The starting design is a 112-residue nanobody directed at a bacterial YCII-related domain-containing protein. None of the designs described here has been made or assayed, so every structure and binding effect is a computed prediction.

Target sequence: MRFMVIVKATQASEAGEMPSEELLAAMGRYNEELVKAGVMLAGEGLQPSAKGARVRFSGNARTVIDGPFAETRELIAGFWMFQVASLEEAIEWVKRCPNPFDGESEIEIRQVFEAEDFGEEFTPELREREERLRAELEKRN

Starting nanobody: EVQLVESGGGLVQAGGSLRLSCVASGINANLINVAWYRQPPGNERDWVATIADEYTLYADSVKGRFTVSRDNAKNTLYLQMNSLEPEDTATYYCWDNLRKIWGQGTLVTVSS

Residues are numbered sequentially along each chain, not by an antibody convention. The nanobody's CDR2 lies against two helical stretches of the target, one carrying E33, K36 and A37, the other E88, E89, E92, W93 and R96. Framework residues Y37 and W47 rest on target A85 and the neighboring glutamates. From CDR1, N33 hydrogen-bonds to the backbone of target A37, while CDR3 reaches target G38 and Q83. Each trial makes substitutions in the parent, the best nanobody so far, and is judged against it.

## Trial 1: L57S

In CDR2, L57 packs against target E92 and W93. Replacing it with serine is predicted to destabilize the complex, and the parent is kept. The variant has no reliable pose. Serine is probably too small and polar to cover the tryptophan as leucine does.

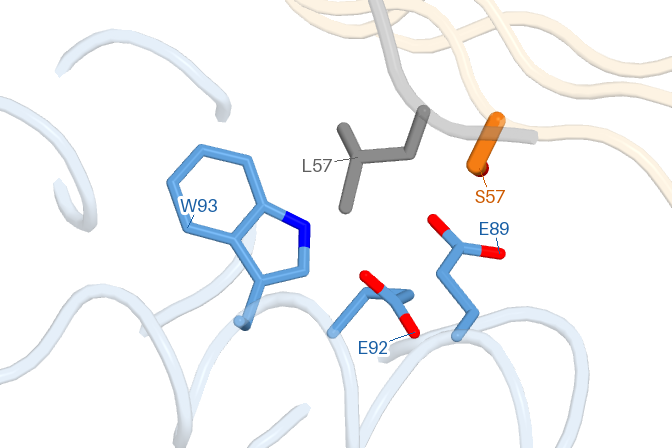
L57S near target E89, E92 and W93, with the old side chain gray, the new one orange and target residues blue. Each close-up shows one of several predicted models, with close polar atoms joined by dashes; the discussion ignores those that don't recur across predictions.

## Trial 2: N33S and A59K

Binder N33 bonds to the backbone of target A37, while A59 in CDR2 only grazes target E88. Together, N33S and A59K are expected to enhance affinity greatly, and the variant becomes the parent.

S33 keeps the backbone bond, and K59 packs against E88 and forms a salt bridge with it. Binder Y37 gains a hydrogen bond to target S86, and binder W95 settles on target A85. Binder D60 loses both its backbone bond and its like-charge approach to E88, and binder K63 loses a salt bridge to target E92. Lysine suits this acidic patch, but the credit cannot be divided between the substitutions.

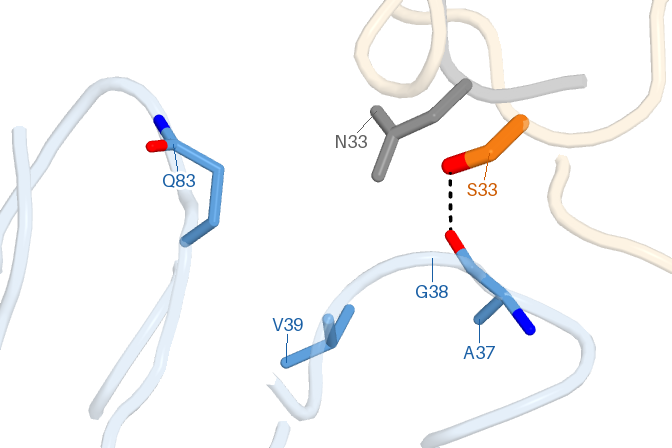
N33S beside target A37, G38, V39 and Q83.

## Trial 3: L98Y

L98 in CDR3 rests on G38 in a target loop. With tyrosine here, predicted affinity is essentially unchanged, so the parent stays. Y98 makes no lasting contact with the target, which suggests that the leucine's packing contributes little.

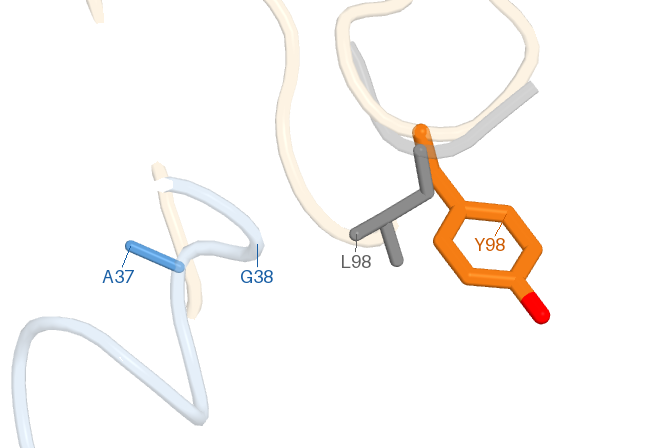
L98Y near target A37 and G38.

## Trial 4: S33N and D53N

S33N restores the asparagine that bonds, as serine does, to target A37. D53N neutralizes a CDR2 aspartate lying against target K36. The pair is expected to reduce affinity and is discarded.

N33 retains the bond, and N53 packs on K36 and A37. The salt bridge from binder K63 returns, but binder Y37 loses target S86 and binder N97 loses a bond to the backbone of target G38. Either those losses or the missing charge beside K36 could be responsible.

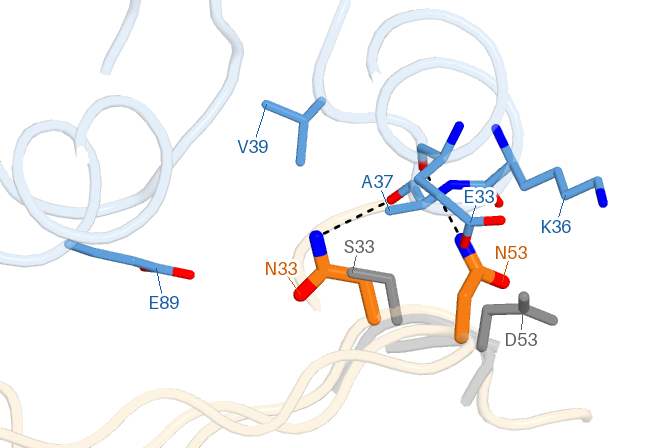
S33N and D53N with target E33, K36, A37, V39 and E89.

## Trial 5: S33R

Here arginine replaces binder S33, the partner of the target A37 backbone. A large destabilization of the complex is predicted, and serine stays. No dependable pose emerges. Serine and asparagine both fit this site, so it probably accepts a short polar group but lacks room for a long, charged one.

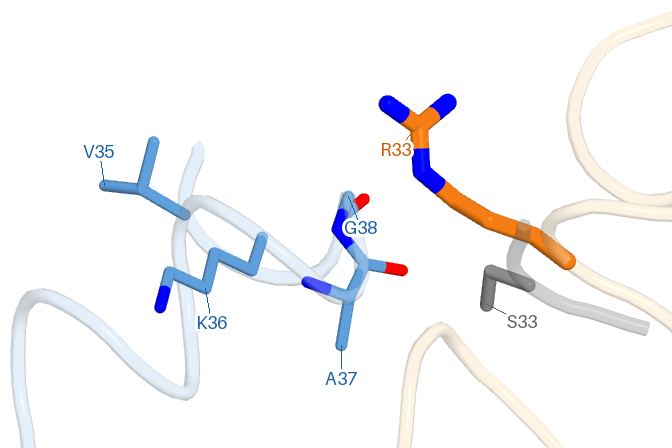
S33R near target V35, K36, A37 and G38.

## Trial 6: A52I

The methyl group of A52 in CDR2 packs against target A37 and W93. Isoleucine in its place is expected to reduce affinity sharply and is not retained. The variant cannot be placed on the target with confidence. Although isoleucine is also nonpolar, its branched side chain likely overfills the space between the helices.

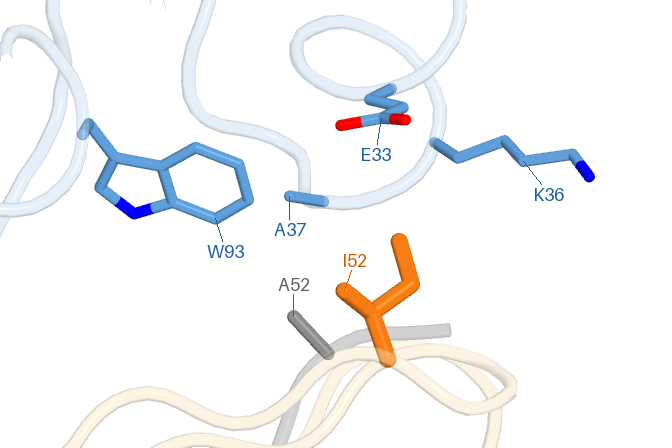
A52I among target E33, K36, A37 and W93.

## Trial 7: A52M and L57D

Both A52 and L57 touch target W93, with the alanine also meeting A37 and the leucine E92. Changing them to methionine and aspartate is predicted to destabilize the complex severely, so the parent stands. Again the pose is uncertain. Methionine may crowd the alanine's site, while aspartate would remove nonpolar cover and put a negative charge beside E92.

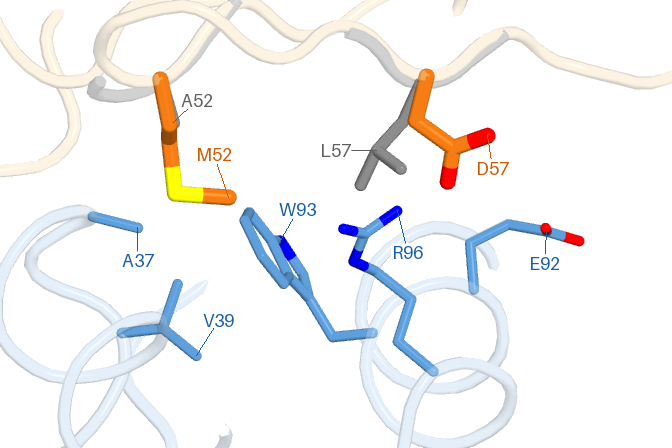
A52M and L57D laid onto the earlier design's pose, with target A37, E92, W93 and R96.

## Trial 8: I32F

I32 in CDR1 makes only glancing contact with target K36. Phenylalanine leaves the expected affinity about where it was and is not adopted. The ring does pack on target K36 and A37, but added contact at this edge apparently brings no net benefit.

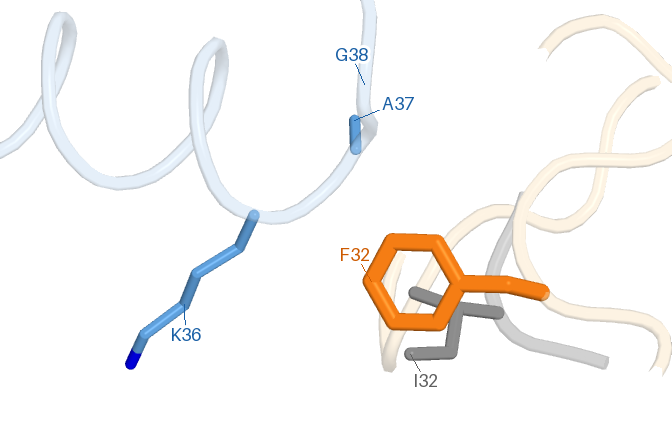
I32F beside target K36, A37 and G38.

## Trial 9: A29S and K100N

A29 in CDR1 has no stable target contact, whereas K100 in CDR3 packs on target Q83. Combining A29S with K100N is predicted to destabilize the complex, and neither is kept.

Neither new residue engages the target. Binder W95 gains packing on target V84, but binder D46 comes near the like-charged target E88. That repulsion and the lost Q83 contact are plausible costs, though an effect of A29S cannot be excluded.

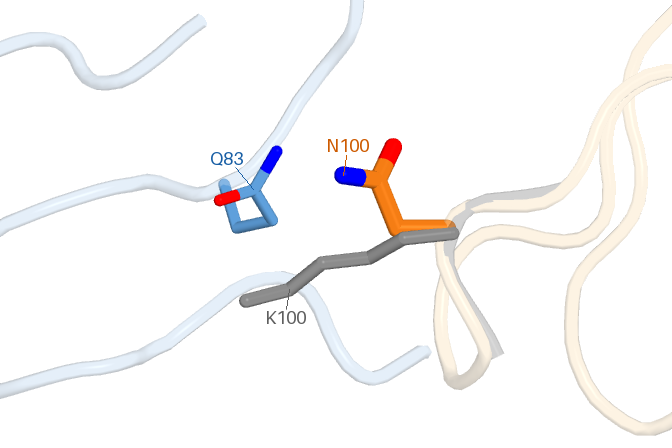
K100N and target Q83.

## Trial 10: N30G and L98E

N30 in CDR1 makes no persistent contact with the target, and L98 lies on target G38. The combination of N30G and L98E is expected to enhance affinity, and both enter the parent.

Neither G30 nor E98 holds a target contact, although binder T50 now packs on target E89. The contacts offer little explanation for the gain. Glycine may ease the CDR1 conformation, or glutamate may suit an exposed position better than leucine.

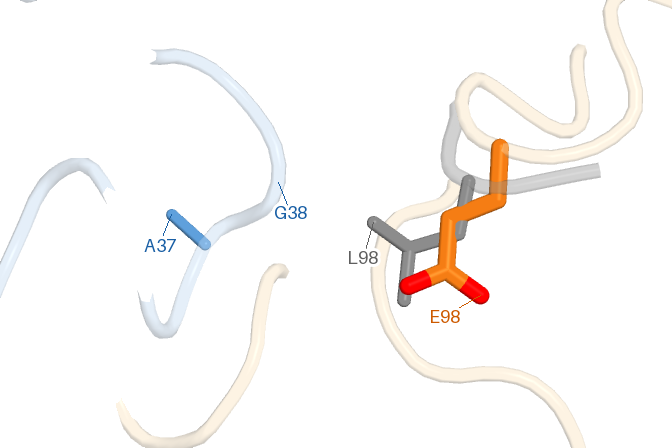
L98E near target A37 and G38.

## Trial 11: Y55S

The ring of Y55 in CDR2 lies against target E33 and W93. Substituting serine is predicted to stabilize the complex, making this variant the new parent. S55 still packs on both residues and adds a hydrogen bond to E33. The short side chain probably places its hydroxyl where the glutamate can accept a bond, without the bulk of a ring.

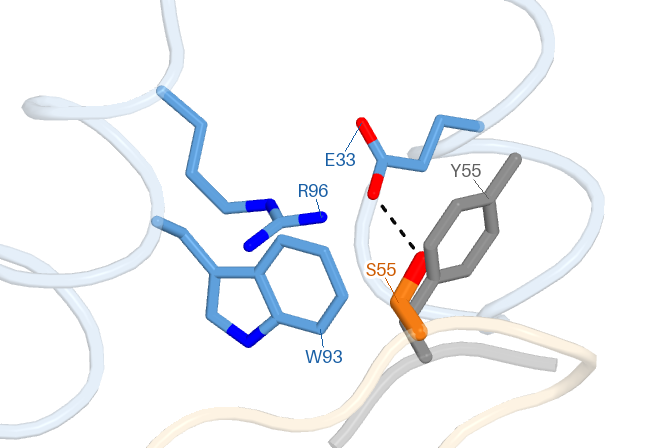
Y55S with target E33, W93 and R96.

## Trial 12: I32K and K59A

I32 brushes target K36, and K59 forms the salt bridge with target E88. Lower affinity is expected when I32K and K59A are made together, so both are dropped. K32 finds no steady partner, and A59 scarcely reaches E88. Losing the bridge is a likely cause, although the new lysine might also be repelled by K36.

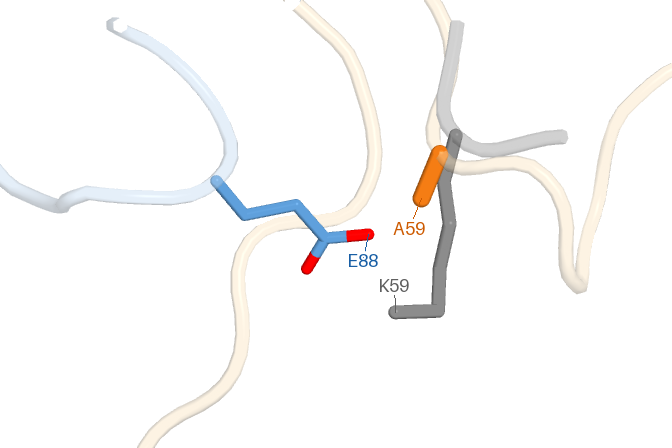
K59A and target E88.

## Trial 13: Y58I

Y58 in CDR2 touches target E92 only lightly. Isoleucine makes no appreciable difference to the predicted stability of the complex, and the parent is retained. I58 has no sustained target contact, so the tyrosine's light touch seems dispensable.

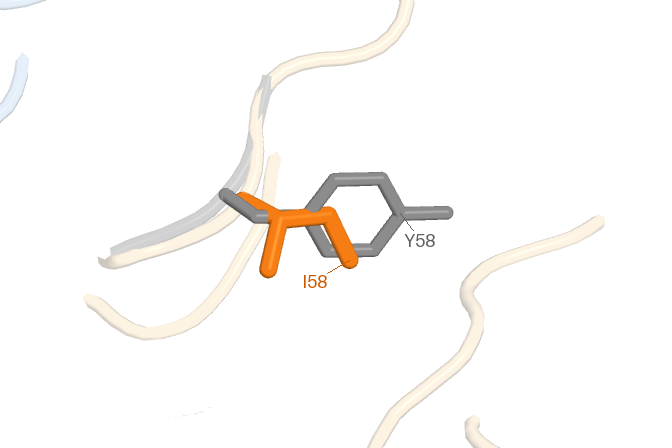
Y58I, with no target residue close enough to be drawn.

## Trial 14: D53E

D53 packs against target K36, and glutamate lengthens it by one methylene while preserving its charge. This substitution is expected to reduce affinity and is set aside.

E53 still packs on K36. Binder E54 gains a salt bridge to that lysine and binder S33 packs on target A37, while binder N97 loses its packing on target Q83. The longer side chain may shift the fit unfavorably, but the contacts give no clear reason.

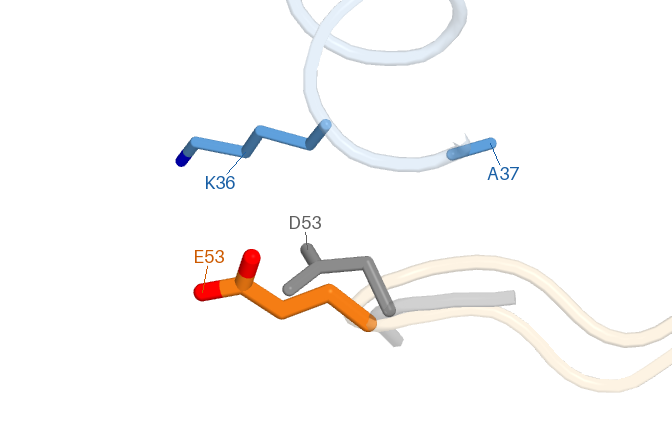
D53E beside target K36 and A37.

## Trial 15: A52S and K59G

A52 sits against target A37 and W93, while K59 pairs with target E88. With serine and glycine at these positions, the complex is predicted to be much less stable, and the parent is unchanged.

S52 keeps A37 but loses W93, and G59 makes almost no contact with E88. Binder D53 also leaves target K36, which pairs with binder E54 instead. Giving up both nonpolar packing and the E88 bridge probably explains the large cost, though their shares are unknown.

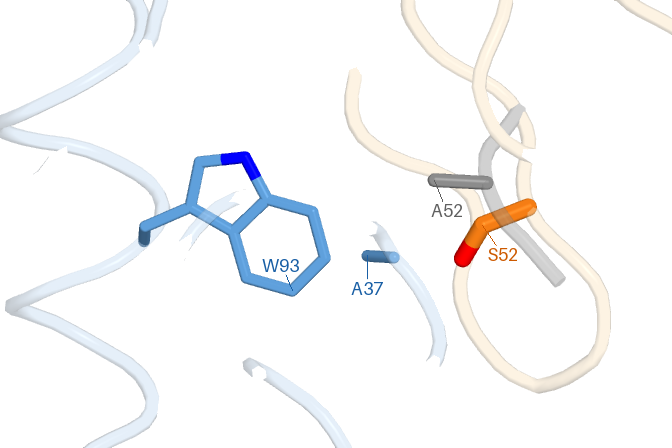
A52S with target A37 and W93.

## Trial 16: S55I and N97Q

S55 bonds to target E33 and packs on E33 and W93. N97 in CDR3 bonds to the backbone of target G38 and Q83 and packs on the latter. Making S55I and N97Q together is expected to reduce affinity, and neither is carried forward.

I55 extends its packing to target R96 but cannot form serine's hydrogen bond. Q97 preserves both backbone bonds yet loses the packing, and binder D46 approaches target E88. Any of these losses, or the repulsion, could contribute.

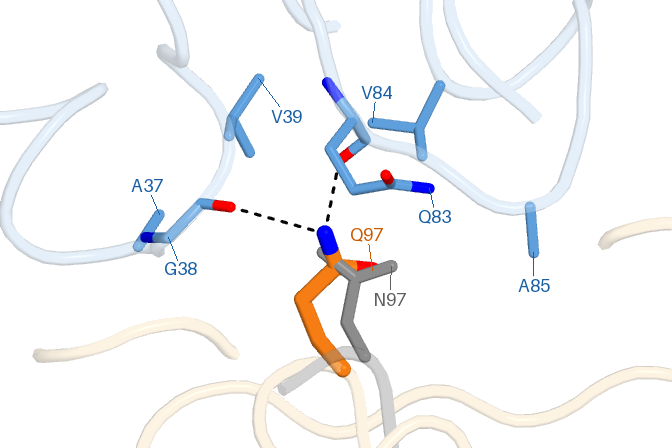
N97Q among target A37, G38, V39, Q83, V84 and A85.

## Trial 17: S55R and Y58L

S55R replaces the hydroxyl bonded to target E33, and Y58L replaces the ring that skims target E92. The pair is predicted to destabilize the complex, so the parent is kept.

R55 forms a salt bridge with E33 and packs on target W93 and R96, but also brings its positive charge close to R96. L58 has no steady contact. Since isoleucine at 58 is tolerated, the arginine's bulk and repulsion are the likelier cause.

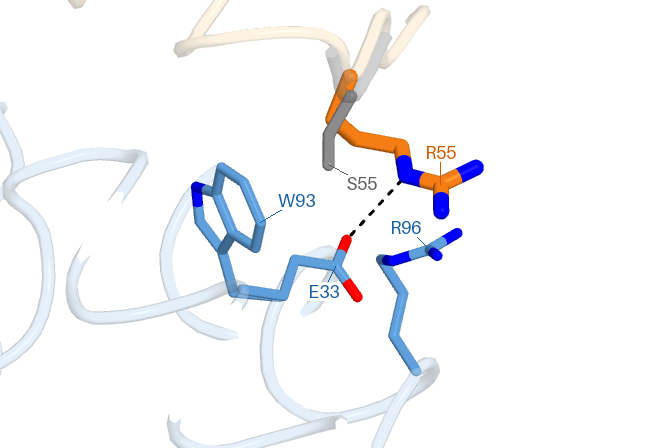
S55R with target E33, W93 and R96.

## The final design

The best design is the parent from trial 11, carrying N30G, N33S, Y55S, A59K and L98E. It is expected to have much higher affinity than the starting nanobody, although its modelled interface is only moderately certain.

Final nanobody: EVQLVESGGGLVQAGGSLRLSCVASGINAGLISVAWYRQPPGNERDWVATIADESTLYKDSVKGRFTVSRDNAKNTLYLQMNSLEPEDTATYYCWDNERKIWGQGTLVTVSS

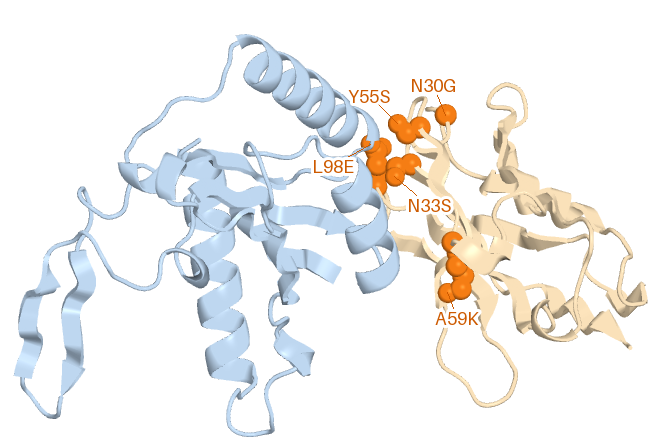
The final complex, with the target pale blue, the nanobody pale orange and side chains that differ from the start as orange spheres.

The predictions favor a close nonpolar fit around target W93, with alanine at binder position 52 and leucine at 57. Beside this core, they favor small hydrogen-bonding residues: serine at 55 for target E33, and serine at 33 for the backbone of target A37. Aspartate at 53 suits target K36, and lysine at 59 complements target E88, although the benefits of S33 and K59 are never isolated. Binder Y37, W47, T50, W95 and W102 line the target surface from A85 to E92, while N97 and K100 hold target Q83.

Binder positions 32, 58 and 98 appear more tolerant. The changes to avoid are added bulk at 52, a long side chain at 33, a small polar or acidic residue at 57, a longer acid at 53, and probably positive charge near target R96.